# Tuning a minibinder against a putative sterol carrier protein

The target is a putative sterol carrier protein from Bacillales.

Target sequence: MSVEAALQEFTEKMEKNPEHIEDLTYTYEFRITDEKEGIYQLRIDQGKAEYSSSAQWEPKLVMEMKEEYFQKLANDDLNATMAYMSGKLKIKGDVSHALKFQSLIKKYQN

Starting binder sequence: LNSILTEEEYEMLVDSVEGLVRMAADEGDEPALRQYEHKLGVARRMHAAYRQGDARRQRELLERFAAEATGPYALRLVKLLQDAAANN

The predicted pose of the binder on its target:
């Protein structure tokens, strides 16, 4: 599954059940360090979710990782906090929001 | 004073540090194991303070940890917790 396909699936799940994103306005940027031009974004705006395979919005949180770790994170197979503390995930912005993002992923895996 | 993290977030934090302890033990990395075990102790004490409803104790524990934190792993955990405290 590509990074774009994973984001598409995630945004589709969010829009089918917007319960957990109704009070959220936030843009995440994912920089995939082992992919040429590997910038992706997820924009959540009060019950709406969309993705971009380029830098389209101003991000509040930038997460840098290899694609392997992105795929694990998206499948709830990676603890984002563990990845951050071990240096596998680099974060620019409010690091504590990575916990909220991890919680959001977990809510949409089932 | 509000709690620094939610119950779910404390559970995720403790689980993540437990994972680091297991990884360091499996790799035989004794310096990393000692540092992660210390961090696990801090995370567990903060989680216990949360369960007691003691937001002030959570901040006291963070202050002590931040004052003695050295090395990249401890400083990253401090950054995460300080950002969380600033938002609550």

Every structure and binding outcome here comes from computational prediction rather than measurement.

## Step 1: V17I

Val17, in the binder's first helix, rests against the target's Met85. Of the starting design and the V17I variant, the better predicted binder is the variant, which becomes the working design.

Ile17 has no consistent target contact in this model, so the contacts do not explain the gain. Its extra carbon may improve packing within the binder.

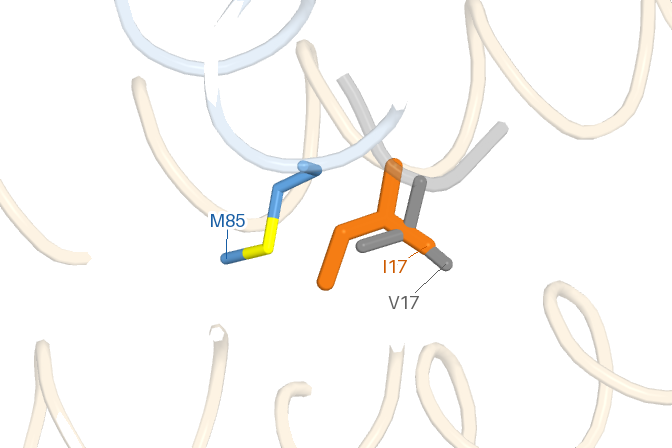
V17I beside target Met85, with the old side chain in gray, the new one in orange and the target in blue. Each close-up shows one of several predicted models, with close polar atoms joined by dashes; the text follows the consensus of the predictions, so the two can differ.

## Step 2: R76M

Arg76, in the binder's fourth helix, lies against target Tyr84 and Met85, making a backbone hydrogen bond with Tyr84 and a hydrogen bond to the backbone of Met85. Carrying R76M, the binder is predicted to attach far less firmly, so Arg76 stays.

The variant has no reliable modelled position on the target. Methionine is long and flexible, but lacks arginine's charged, hydrogen-bonding tip, which probably helps anchor this helix.

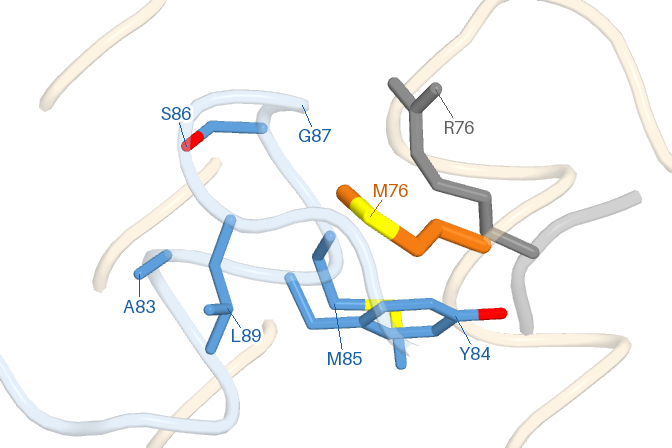
R76M, overlaid on the earlier pose, near target Tyr84, Met85, Ser86 and Gly87.

## Step 3: Q35E

Gln35 sits in the binder's second helix and makes no lasting contact with the target. When you put Q35E into the binder, predicted affinity rises sharply. The working design is now V17I+Q35E.

Glu35 does not engage the target either. Elsewhere, binder Glu8 loses its salt bridge to target Lys107, and binder Ser16 loses touch with target Met82. None of this explains the gain, though the added negative charge might act through the binder's fold or longer-range electrostatics.

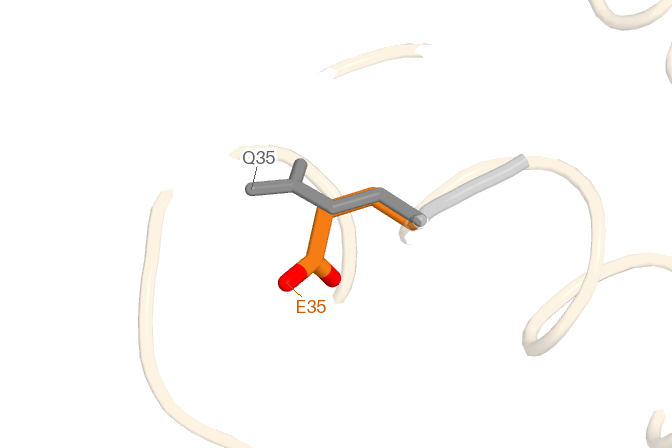
Q35E, with no target residue near enough to be drawn.

## Step 4: L80F

Leu80, in the binder's fourth helix, nestles against target Tyr84 and Val95. Checked in silico, L80F looks like a major downgrade, and it is dropped.

The prediction cannot place this variant with confidence. Phenylalanine is also hydrophobic, so the likely difficulty is the size and shape of its rigid ring.

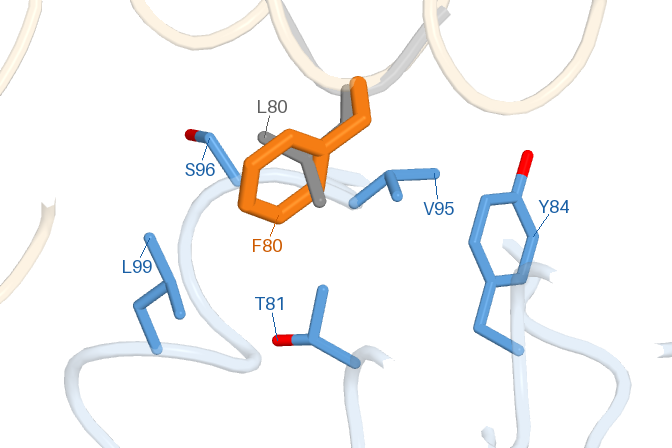
L80F among target Thr81, Tyr84, Val95, Ser96 and Leu99.

## Step 5: D83Q

Asp83, in the binder's fourth helix, hydrogen-bonds to the backbone of target Val95 and touches target Asp94, another negative residue. Carrying D83Q, the binder is expected to be much weaker than the working design, which keeps Asp83.

Gln83 preserves both contacts and removes the pairing of like charges. Binder Glu8 also regains its salt bridge to target Lys107, and binder Tyr73 gains contact with target Met85. These changes look favorable and leave the drop unexplained.

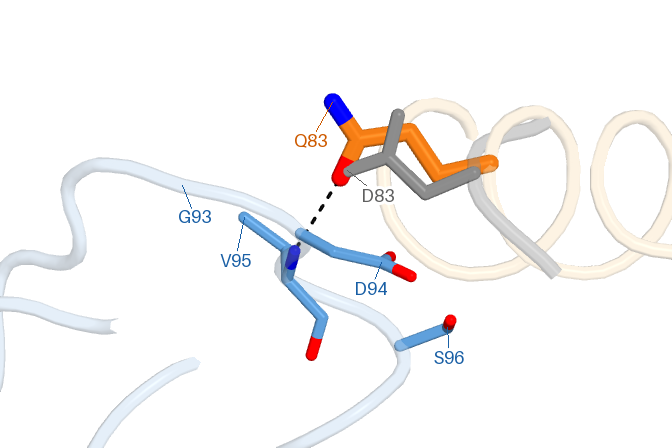
D83Q beside target Gly93, Asp94, Val95 and Ser96.

## Step 6: L80I

This substitution swaps binder Leu80, the neighbor of target Tyr84 and Val95, for its isomer. As far as predicted binding goes, L80I is detrimental, and leucine remains.

Ile80 touches target Tyr84 and Met85 but gives up Val95, while binder Arg76 loses its backbone hydrogen bond with target Tyr84. Isoleucine branches closer to the backbone than leucine, so shape seems to matter here even when size is unchanged.

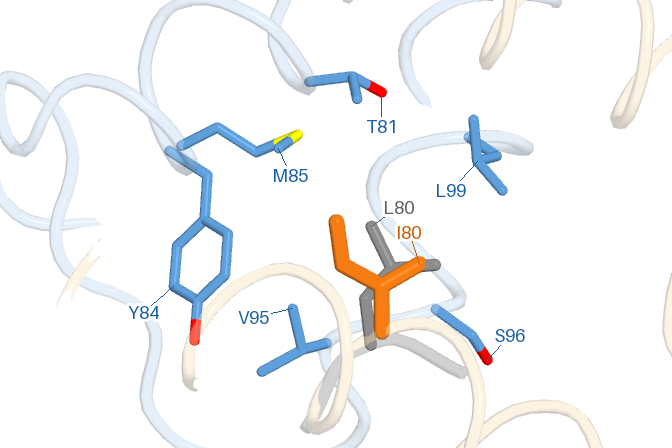
L80I with target Tyr84, Met85, Val95 and their neighbors.

## Step 7: R76L

Binder Arg76 meets target Tyr84 and Met85 through both close packing and hydrogen bonds. Between the working design and the R76L variant, the better predicted binder is the working design by a wide margin, so it stands.

No dependable bound arrangement emerges. Leucine offers a greasy surface, but is shorter and has no side-chain hydrogen-bond donor. As with methionine, hydrophobic contact alone appears insufficient.

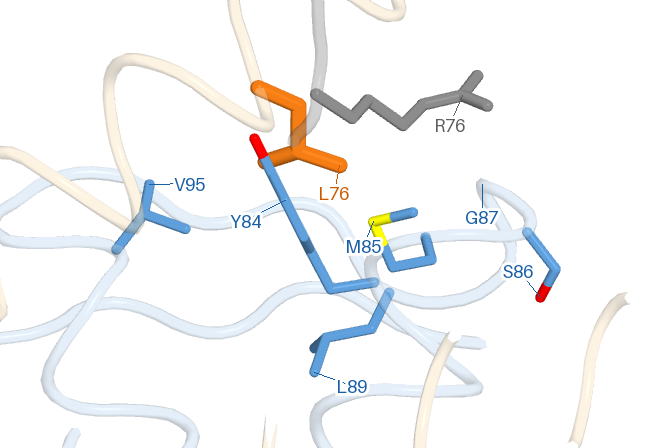
R76L, overlaid on the earlier pose, near target Tyr84, Met85, Gly87 and Val95.

## Step 8: A84E

Ala84, in the binder's fourth helix, only grazes target Ser96. With A84E, the binder is predicted to hold the target far less firmly, and alanine is retained.

The model gives no trustworthy placement, so any reason is tentative. Glutamate may be too large for this spot, or its charge may be unwelcome near target Asp94.

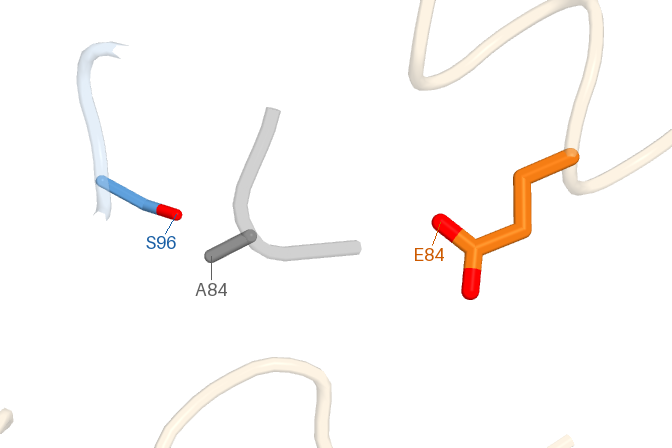
A84E, overlaid on the earlier pose, beside target Ser96.

## Step 9: R76E

This substitution reverses the charge of binder Arg76, the hydrogen-bonding partner of target Tyr84 and Met85. When R76E goes into the binder, computed affinity falls steeply. The working design is unchanged.

Again the complex cannot be modelled with confidence. Arginine can donate hydrogen bonds to backbone carbonyl oxygens, whereas the side chains of glutamate, leucine and methionine cannot. That shared lack plausibly accounts for all three results.

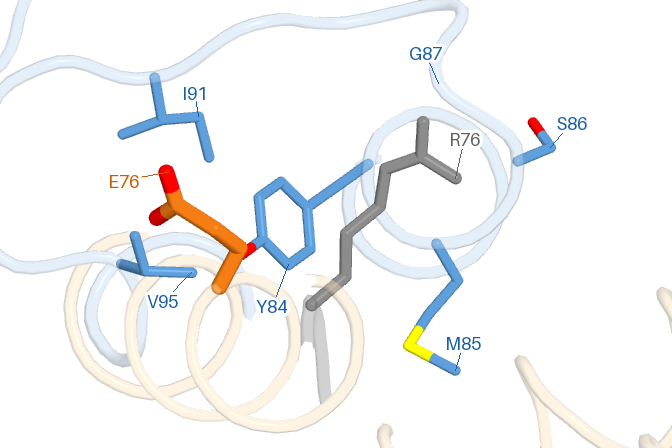
R76E, overlaid on the earlier pose, near target Tyr84, Met85, Ser86 and Gly87.

## Step 10: K39S

Lys39, in the binder's second helix, brushes target Met85. Tested in silico, K39S looks like an upgrade, and the working design becomes V17I+Q35E+K39S.

Ser39 has similarly faint contact with target Met85, while binder Tyr73 now leans on target Ser86. Removing a long, charged side chain may let neighboring residues settle around the target's hydrophobic methionine.

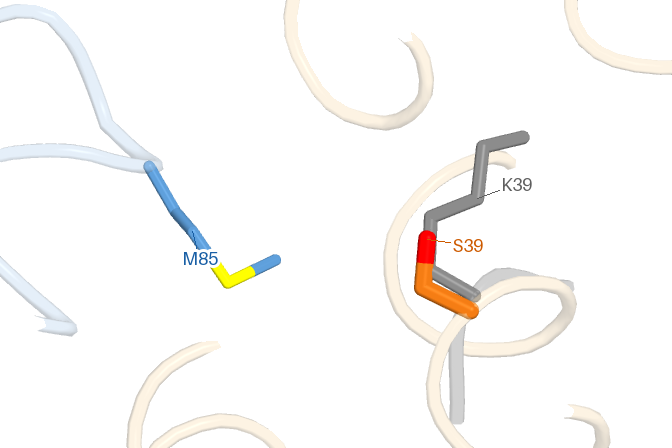
K39S near target Met85.

## Step 11: L13M

Leu13, in the binder's first helix, has only glancing contact with target Thr81, Met85 and Leu99. Carrying L13M, the binder is predicted to be about as strong as the working design, and the substitution is not kept.

Met13 skims only target Leu99, which binder Leu80 now also reaches. One hydrophobic residue apparently stands in for another at this lightly engaged position.

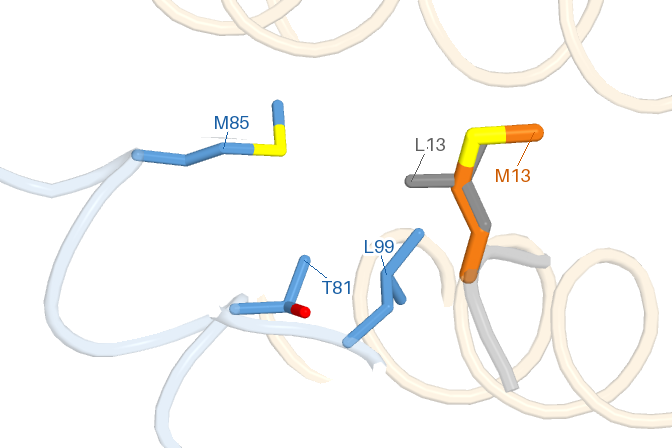
L13M with target Thr81, Met85 and Leu99.

## Step 12: L20P

Leu20, in the binder's first helix, covers target Met82 and Met85. For modelled binding, L20P is harmful, so Leu20 stays.

Pro20 keeps only target Met82. Binder Tyr73 shifts from target Ser86 to Met85, and binder Arg76 loses contact with target Gly87. Proline has less reach and lacks the backbone NH that helical hydrogen bonding uses, so it probably both thins the packing and disturbs the helix.

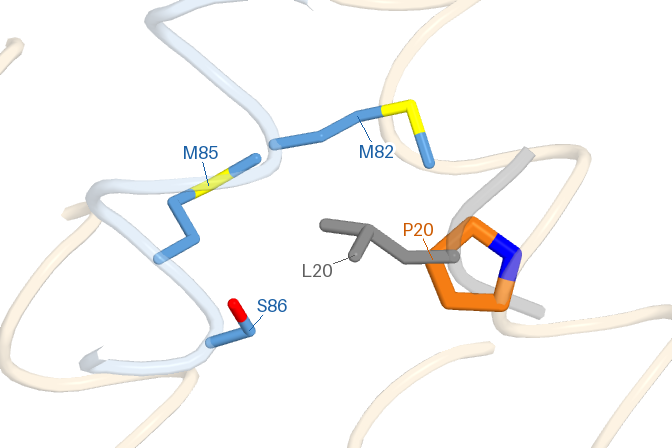
L20P beside target Met82, Met85 and Ser86.

## Step 13: D83Q

D83Q returns, this time in a binder that includes K39S. Binder Asp83 still sits near target Asp94 and hydrogen-bonds to the backbone of target Val95. Of the working design and the variant, neither is the clearly better predicted binder, so aspartate remains.

Gln83 keeps the hydrogen bond and also rests against target Val95. The contacts do not show why this outcome differs from step 5. The effect may depend on the surrounding sequence, or partly reflect variation between predictions.

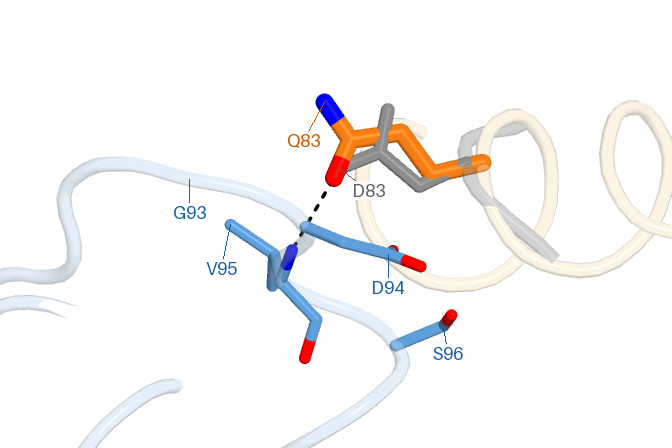
D83Q with target Gly93, Asp94, Val95 and Ser96.

## Step 14: S16N

Ser16, in the binder's first helix, hydrogen-bonds to target Asn79 and Gln102 and touches target Thr81. Carrying S16N, the binder is expected to attach with about equal firmness, and serine is kept.

Asn16 preserves both hydrogen bonds and trades target Thr81 for Met82. Either small polar side chain seems able to serve the same partners.

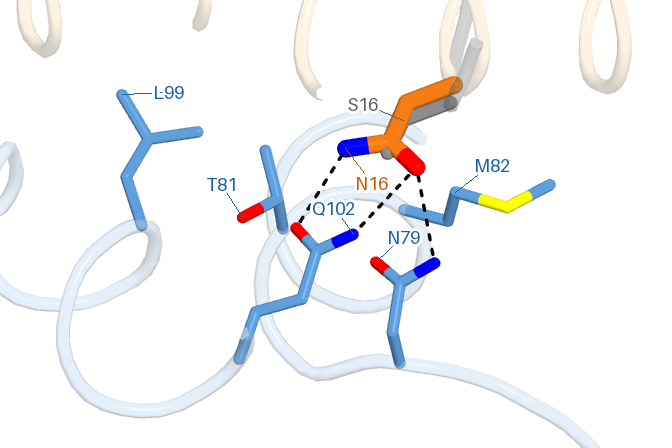
S16N among target Asn79, Thr81, Met82 and Gln102.

## Step 15: L80F

Binder Leu80 now contacts target Tyr84, Val95 and Ser96. When you put L80F into this working design, predicted affinity falls a long way, and the substitution is discarded.

This time there is a modelled complex to inspect. Phe80 keeps those partners and adds target Leu99, but binder Arg76 loses its hydrogen bond to the backbone of target Met85, and binder Lys79 parts from target Val95. The ring seems to gain contact at its neighbors' expense, echoing the disturbance to Arg76 seen with L80I.

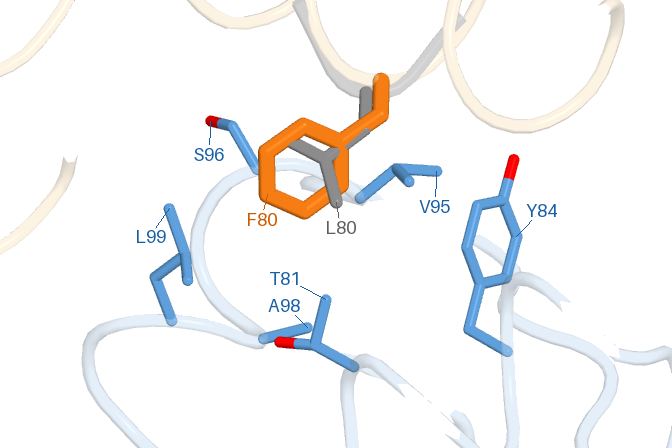
L80F with target Tyr84, Val95, Ser96 and Leu99.

## Step 16: D83S

Binder Asp83 reaches the backbone of target Val95 while lying close to the like charge of target Asp94. Checked computationally, D83S looks like a downgrade and is left behind.

Ser83 hydrogen-bonds to target Asp94 instead of the Val95 backbone, and binder Leu80 picks up target Leu99. Losing the backbone bond may contribute, but it cannot explain everything at this position, since glutamine keeps that bond in step 5 and still fares poorly.

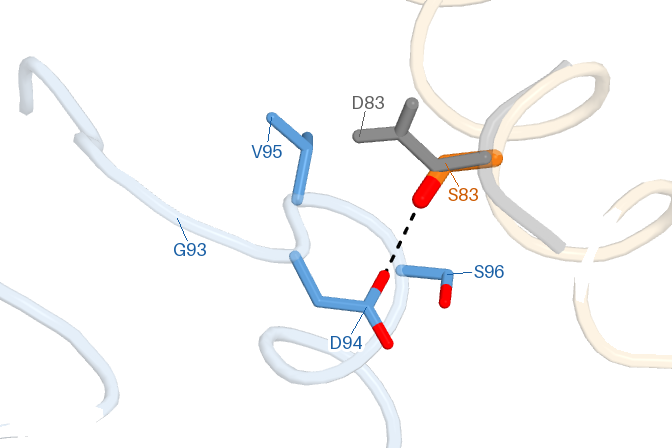
D83S beside target Gly93, Asp94, Val95 and Ser96.

## Step 17: E9Q

Glu9, in the binder's first helix, lies along target Leu99 and forms a salt bridge with target Lys100. With E9Q, the binder is predicted to be little different in strength from the working design, which keeps Glu9.

Gln9 retains the contact with target Leu99 but loses the salt bridge. That charge pair probably contributes little, as is common for salt bridges exposed to water.

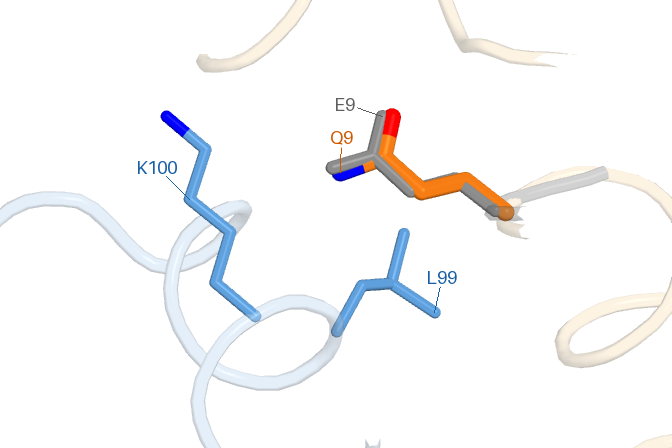
E9Q next to target Leu99 and Lys100.

## The resulting design

The best design overall is V17I+Q35E+K39S. It is predicted to bind far better than the starting design, and its interface is modelled with confidence.

Final binder sequence: LNSILTEEEYEMLVDSIEGLVRMAADEGDEPALREYEHSLGVARRMHAAYRQGDARRQRELLERFAAEATGPYALRLVKLLQDAAANN

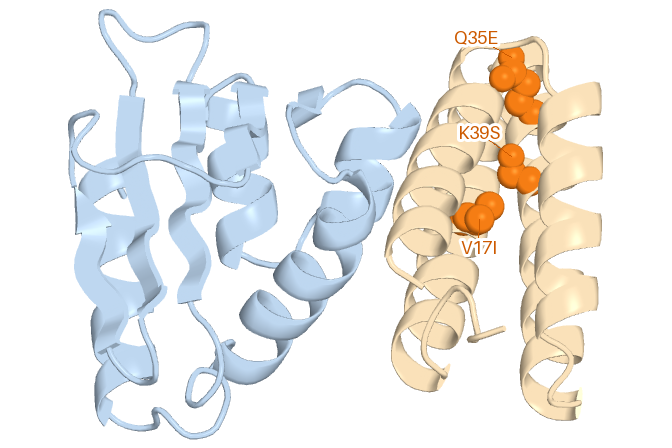
The whole final complex, with the target in pale blue, the binder in pale orange and the V17I+Q35E+K39S side chains as orange spheres.

## What this target wants from a binder

The predictions favor a binder that surrounds target Met85 with hydrophobic surface. In the final model, binder Ile17, Leu20, Tyr36, Arg76 and Leu77 all touch it. Binder Leu5, Glu9 and Met12 cover a second patch around target Leu99.

The clearest preferences lie in the binder's fourth helix. Position 76 favors arginine, probably because it combines reach with hydrogen bonding to the target's backbone. Position 80 favors leucine against target Tyr84 and Val95, and position 84 favors small alanine over glutamate. At binder position 83, neither glutamine nor serine improves on aspartate, despite the nearby negative charge.

The binder's first helix is more forgiving. It accepts glutamate or glutamine at 9, leucine or methionine at 13, and serine or asparagine at 16. The predicted gains come from a slightly larger hydrophobic residue at 17 and, in the second helix, from Glu35 and Ser39, which have little or no direct contact with the target.

The predictions argue against hydrophobic or acidic replacements for binder Arg76, phenylalanine or isoleucine at 80, glutamate at 84 and proline at 20. They favor keeping the central contacts intact and adjusting the positions around them.